# Fitting a minibinder to a molybdopterin synthase subunit

How can a small protein cover exposed aromatic and methionine side chains while accommodating the charges around them? That is the problem posed by this site on the molybdopterin synthase catalytic subunit from Balneolaceae. Burying nonpolar surface is generally favorable, but taking a charge out of water is costly unless it finds a partner.

Target sequence: MKNNESIFIDVQQETLNLQKASDFVNHPEAGAVNLFVGTTRNHHDGKRVIELYYDCYREMAIKELRKIAEKMLEKHDLKRIWITHRTGLVPIGEASIILAVSSAHRKNAFEATAEAMELIKKEVPIWKKERFGDETVWKEEKLIENDGEGKGEK

Starting 72-residue binder: SNAILGMSDEELKEVVKNDPEKVPDLYLQFLAQGRMTPRVWNLFIELFEAMKAGDDEEAVRVLKQLLAIFAQ

Structure prediction before any mutation:
Amino acid sequence: MKNNESIFIDVQQETLNLQKASDFVNHPEAGAVNLFVGTTRNHHDGKRVIELYYDCYREMAIKELRKIAEKMLEKHDLKRIWITHRTGLVPIGEASIILAVSSAHRKNAFEATAEAMELIKKEVPIWKKERFGDETVWKEEKLIENDGEGKGEK
Amino acid sequence: SNAILGMSDEELKEVVKNDPEKVPDLYLQFLAQGRMTPRVWNLFIELFEAMKAGDDEEAVRVLKQLLAIFAQ
């Protein structure tokens, strides 16, 4: 699946690049750009999280991210969409995902961002492991669970 | 609707080694049917990890559990 002038998808070990995402989605017909940056929190269930490890089924993850991107472009009349997810070790406070969208008007960008994140969380085969304090054991977190990136059903 | 139901262990071994579509298609079918429960999700993670490790016997063992659930 190839990136084009409207869609950029990648799953990568390297640090994600917010400036490139912003630059990519700029479009002369867009009056709105919305950026979502998912970052690692330093605690989970009252325990201090010291690092995260993300793993994935990479080719399927890219394929599913592209399907979501195509759906958001069409459904919300977006100009451009950028989705990159980081894999491997992600230090506290660094971005694990960057989603950027552009559209003529802000409502489309807000709604597309929210819907895309819900679909990514529920459908894309990327999972994480957390390491706590002085523990040597990694705890896995599945993408379907309500307590994913600290945004449960509260 | 799923071509891998009823496959032998040998055929499933070929699927996990060499077929880029059948496991992804099964995953998508569980999603489309609203059947991606925590149990099914964990089995898919085990399957993906076994496939990445080249552990074909473990991958087939887990895939058969998913297929048994899917056939229900």

None of these binders has been made or assayed, so both structures and binding effects are predictions. Each variant is built from the best design so far, the incumbent, and compared with it.

## The rim of the interface

Binder L31, on helix 2, rests against target E123. Does replacing L with E at position 31 make binding worse?

Yes, it is predicted to be worse, and no reliable bound arrangement emerges. Repulsion from E123 or the loss of leucine's packing could be responsible.

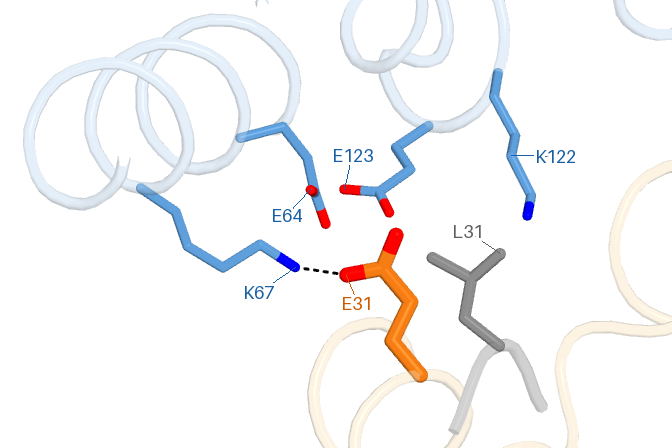
L to E at position 31 near target K122 and E123, with the old side chain gray, the new one orange and target residues blue. Here and below, any dashes link polar atoms that lie close in one sampled model; the discussion ignores those that don't recur across predictions.

Binder N42, on helix 3, has no steady contact. Does N to W at position 42 give the target a stronger partner?

No, a weaker one is predicted. The binder cannot be placed with confidence, so there are no contacts to explain why.

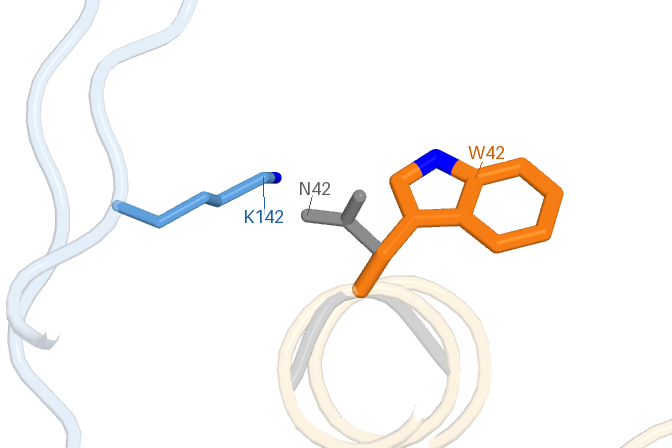
N to W at position 42, overlaid on the incumbent's pose near target K142.

What would you expect from L to K at position 31, which trades the leucine touching target E123 for a positive charge?

Expect weaker binding, with no dependable pose. Since both charges fare worse, leucine's nonpolar packing probably matters more here than charge pairing. The starting design remains the incumbent.

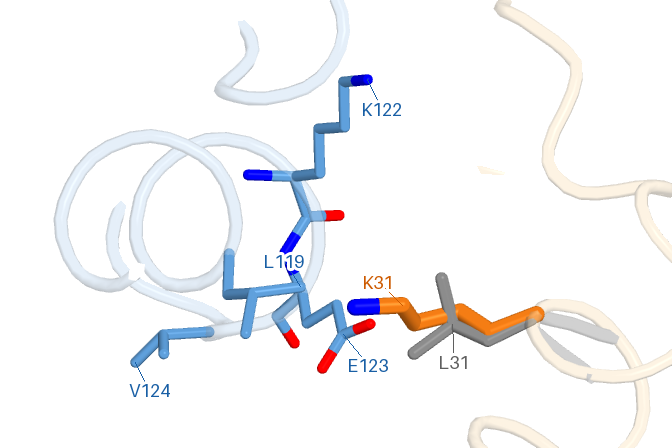
L to K at position 31, overlaid on the incumbent's pose near target K122 and E123.

## The aromatic patches at target Y57 and W127

Binder P24 lies against target M60. Can you make P to F at position 24 without losing binding?

Yes, binding is predicted to improve, and F24 is carried forward. It keeps the M60 contact and reaches target Y57, while binder E21 gains a salt bridge to target K63. The broad ring probably covers more nonpolar surface than proline can.

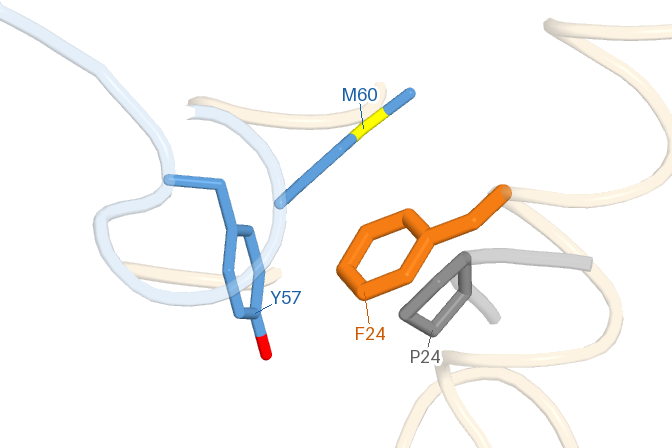
P to F at position 24, beside target Y57 and M60.

Binder I45 touches target W127 and L143. Should you expect I to Y at position 45 to boost binding?

Yes, a boost is predicted, and Y45 joins the incumbent. It contacts target D55, W127 and K129 and hydrogen-bonds to K129. Binder W41 gains a backbone hydrogen bond to W127, although binder E49 loses its hold on that residue. Tyrosine seems to suit this mixed surface by offering both a ring and a polar tip.

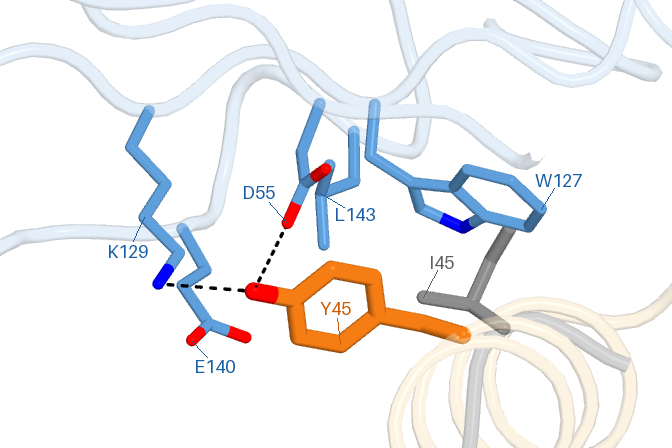
I to Y at position 45, among target D55, W127 and K129.

Binder F24 now covers target Y57 and M60. Is a variant with F to L at position 24 worse at binding?

Yes, far worse in the prediction, with no trustworthy placement. Leucine is also hydrophobic, which suggests that the ring's size or flat shape matters.

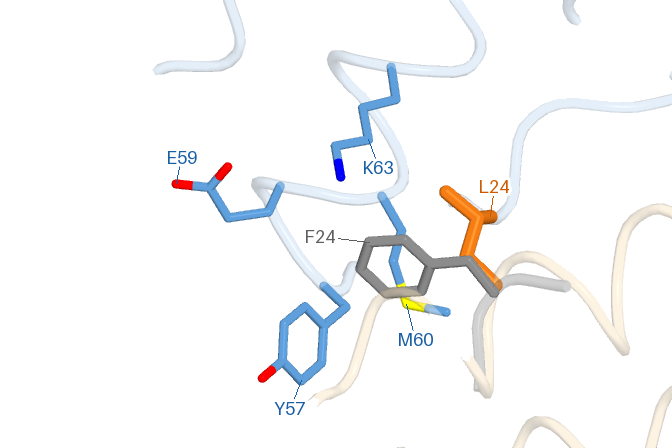
F to L at position 24, near target Y57 and M60.

## Across helices 2 and 3

Binder P20 and K52 touch target Y57. K52 also forms a salt bridge with target D55 and a hydrogen bond to the backbone of C56, while binder E49 sits near the like-charged D55. Do P to L at position 20, E to Y at position 49 and K to E at position 52 together make a stronger partner?

No, a far weaker one is predicted. The binder shifts: L20 meets target Y57, E59 and M60, Y49 only grazes D55, and F24 leaves Y57. E52 keeps the Y57 contact but neither polar interaction. The charge reversal is a plausible cause, though it is not tested alone.

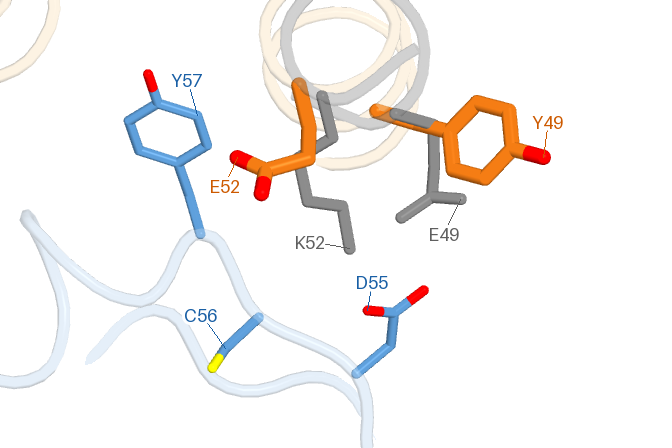
K to E at position 52 and E to Y at position 49, near target D55, C56 and Y57.

Binder Y27 lies on target M60 and P125 and hydrogen-bonds to the backbone of E123. Binder Y45 bonds to target K129, and binder K52 to D55 and C56. What would you expect from combining Y to F at position 27, Y to V at position 45 and K to G at position 52?

Expect much weaker binding. No convincing complex is modelled. Each replacement removes a hydrogen-bonding group, and glycine may also loosen the helix, but their effects cannot be separated.

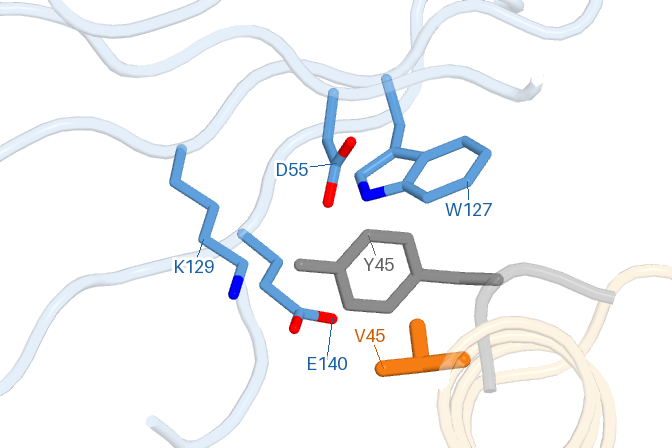
Y to V at position 45, near target D55, W127 and K129.

Binder Y27 and Y45 bond to target E123 and K129 respectively, and binder E49 lies near D55. Can you make Y to W at position 27, Y to H at position 45 and E to Y at position 49 without losing binding?

No, predicted binding drops. W27 spreads over target M60, V124, P125 and W127 but lacks the backbone bond. H45 bonds to target D55 and E140 instead of K129, and Y49 hardly reaches D55. The new contacts apparently do not repay those lost.

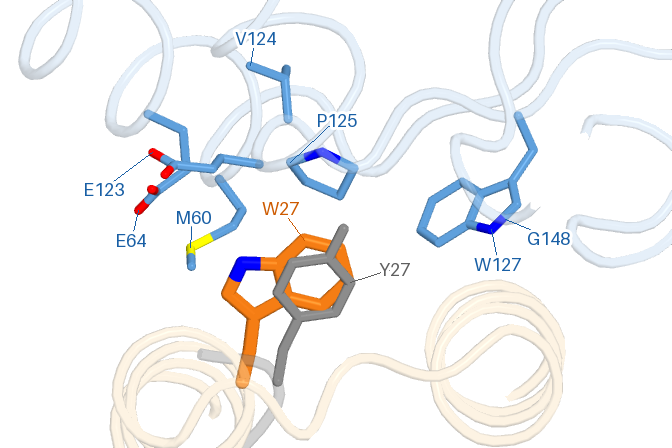
Y to W at position 27, among target M60, V124, P125 and W127.

Binder F24 covers target Y57 and M60, L31 touches target E123, and E49 neighbors target D55. Should F to L at position 24, L to R at position 31 and E to D at position 49 boost binding?

No, expect a steep decline, with the binder's placement uncertain. L24 alone is already very damaging, and other charges at position 31 fare poorly, so this says little about D49.

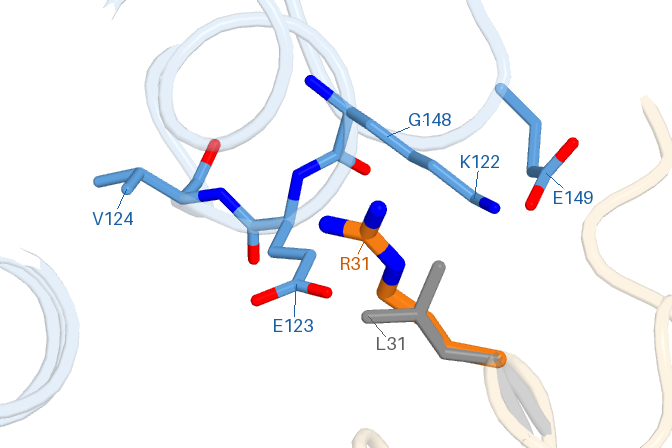
L to R at position 31, overlaid on the incumbent's pose near target K122 and E123.

Binder Y27 bonds to the target backbone at E123, loop residue G34 has no steady contact, and N42 brushes target L143. Is binding worse with Y to F at position 27, G to F at position 34 and N to S at position 42?

Yes, it is computed to be far worse, without a reliable pose. Both variants containing F27 fare badly, which hints that the hydroxyl matters, although neither isolates it.

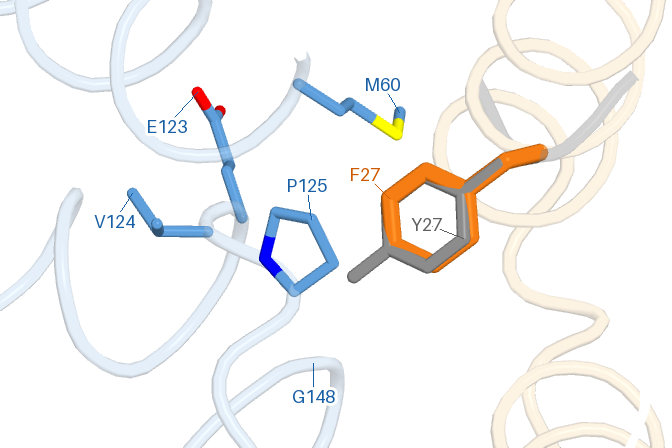
Y to F at position 27, overlaid on the incumbent's pose near target M60, E123 and P125.

## Helix 3 against target W127

Binder Y45 contacts target D55, W127 and K129. Does Y to R at position 45 give the target a stronger partner?

No, a weaker one is expected. R45 retains only the W127 contact and forms no salt bridge with D55, while binder W41 loses its backbone bond. A flexible, positive side chain may sit poorly beside K129.

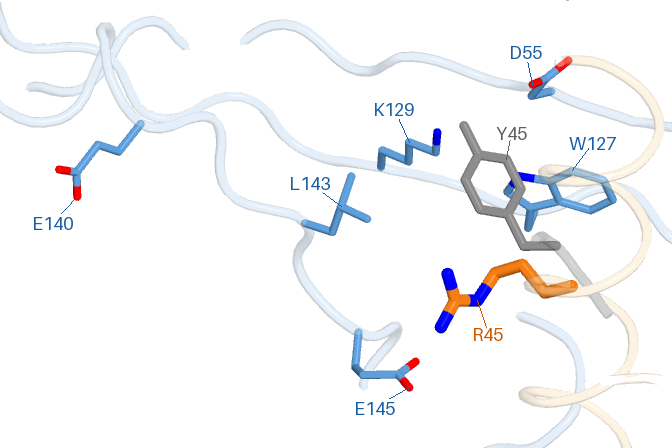
Y to R at position 45, near target D55, W127 and K129.

Binder F44 also leans on target W127. What would you expect from F to Y at position 44?

Expect weaker binding. Y44 still meets W127, but binder Y27, L28 and F48 all lose contact with target M60. Accommodating the hydroxyl may disturb the neighboring packing.

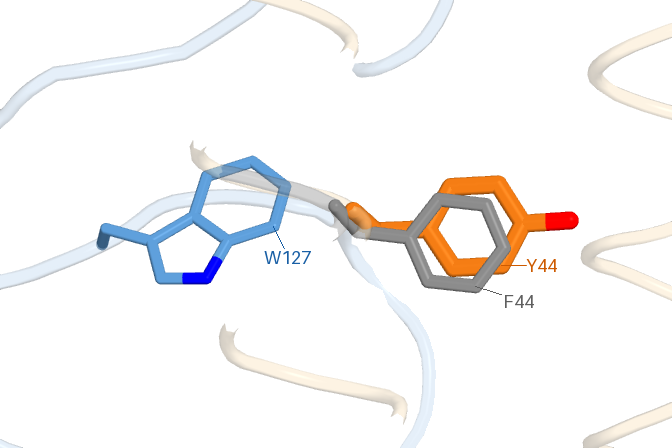
F to Y at position 44, beside target W127.

## The target's M60 helix and the neighboring strands

Binder L28 touches target M60, loop residue M36 has no steady contact, and F48 lies against target Y57, M60 and W127. Can you make L to D at position 28, M to Q at position 36 and F to V at position 48 without losing binding?

Yes, predicted binding improves greatly, and all three join F24 and Y45 in the incumbent. D28 forms salt bridges with target K63 and K67 despite the nearby E64, and binder D25 also pairs with K63. V48 fits against target C56, Y57 and W127, while Q36 just skims target K122. Charge pairing and a less bulky fit are both plausible reasons, but no single replacement can take the credit.

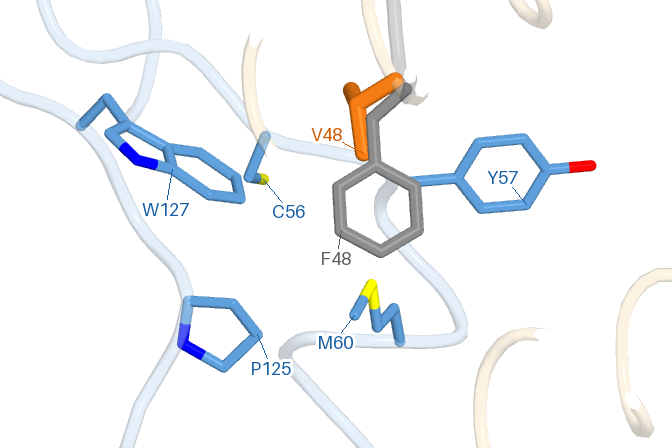
F to V at position 48, among target C56, Y57, M60 and W127.

Binder E21 now makes only glancing contact with target K63. Should you expect E to M at position 21 to boost binding?

No, expect a decline. M21 settles against target E59, M60 and K63, but binder F24 loses E59 and K63, and binder F44 loses M60. Methionine may be competing for surface that is already well covered.

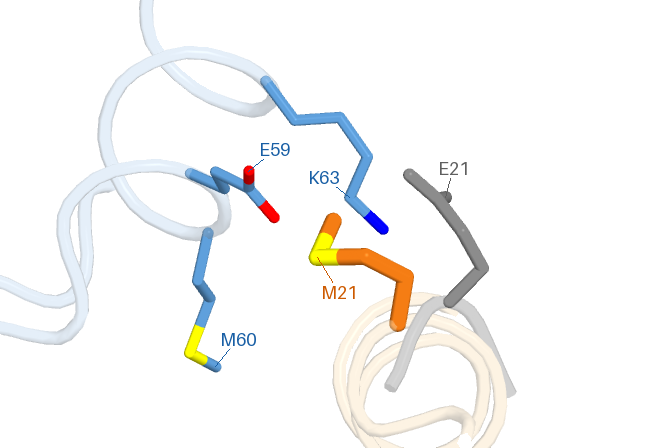
E to M at position 21, near target E59, M60 and K63.

Binder M7 and D19 lie in loops without steady contacts, while Y45 rests on target W127 and now bonds to both D55 and K129. Is binding worse with M to F at position 7, D to N at position 19 and Y to P at position 45?

Yes, it is predicted to be far worse. F7 and N19 still make no lasting contact. P45 touches target W127 and L143 but forms neither hydrogen bond, and binder W41 loses its backbone bond. Proline, which also tends to distort helices, is the likeliest cause, though it is not isolated.

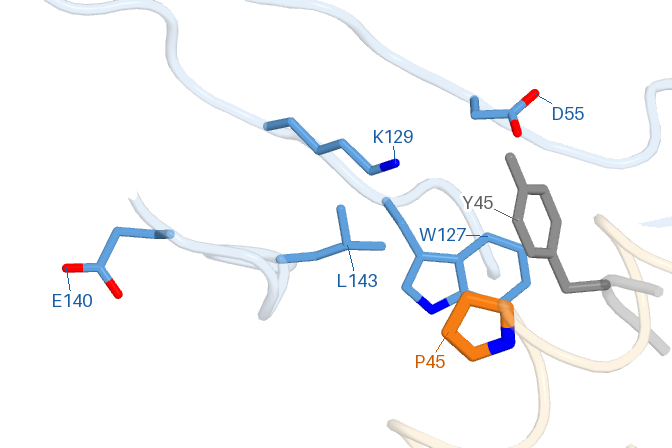
Y to P at position 45, near target D55, W127, K129 and L143.

Binder Y27 contacts target M60, E64 and P125 and bonds to the backbone of E123. Does Y to I at position 27 make a stronger partner?

No, a much weaker one is predicted. I27 keeps M60 and P125 but loses E64 and the backbone bond, and binder Y45 loses its bond to target D55. Together with the F27 and W27 variants, this suggests that the position needs tyrosine's reach and hydroxyl.

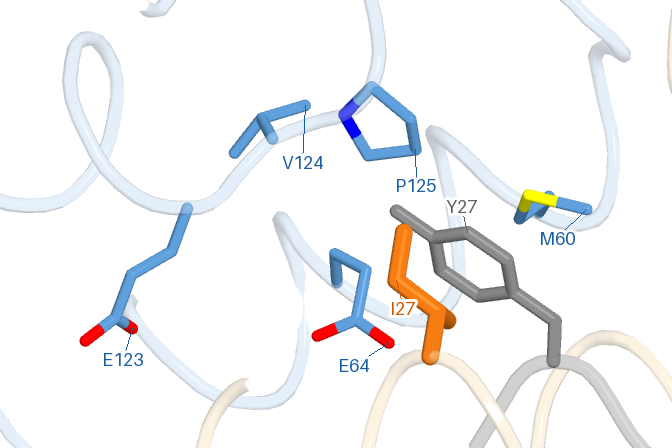
Y to I at position 27, near target M60, E64, E123 and P125.

## The whole interface

The best design carries P to F at position 24, L to D at position 28, M to Q at position 36, I to Y at position 45 and F to V at position 48. It is predicted to bind far better than the start, with a confidently modelled interface.

Its sequence: SNAILGMSDEELKEVVKNDPEKVFDLYDQFLAQGRQTPRVWNLFYELVEAMKAGDDEEAVRVLKQLLAIFAQ

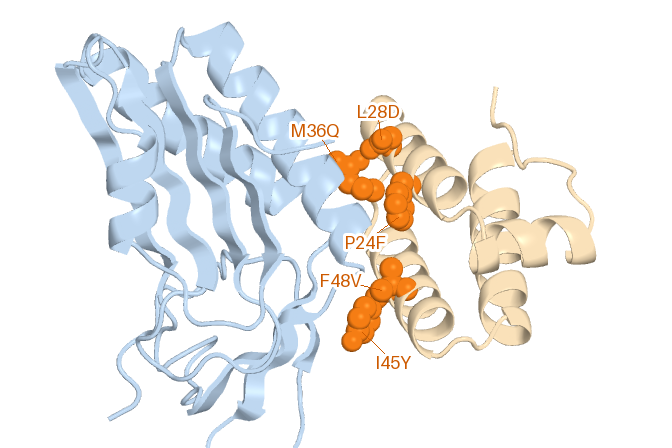
The final complex, with the target pale blue, the binder pale orange and side chains that differ from the start as orange spheres.

On binder helix 2, the predictions favor phenylalanine at position 24 over target Y57 and M60, tyrosine at 27 reaching the backbone of target E123, and nonpolar leucine at 31. In the best model, acidic side chains at 25 and 28 pair with target K63, and the one at 28 also with K67.

On helix 3, they favor tyrosine at 45, joining target D55, W127 and K129, and phenylalanine at 44. The best model also has binder W41 against target W127, a compact valine at 48, and lysine at 52 engaging target D55 and C56. These three, like the two acids, are never tested individually.

The predictions argue against charges at binder position 31, leucine at 24, replacing the tyrosine at 27 or 45, and adding a hydroxyl at 44. They also disfavor methionine at 21 and tryptophan at 42, so extra hydrophobic bulk at the rim is not enough. What they favor overall is a closely fitted aromatic center whose hydroxyls and surrounding charges find partners on the target.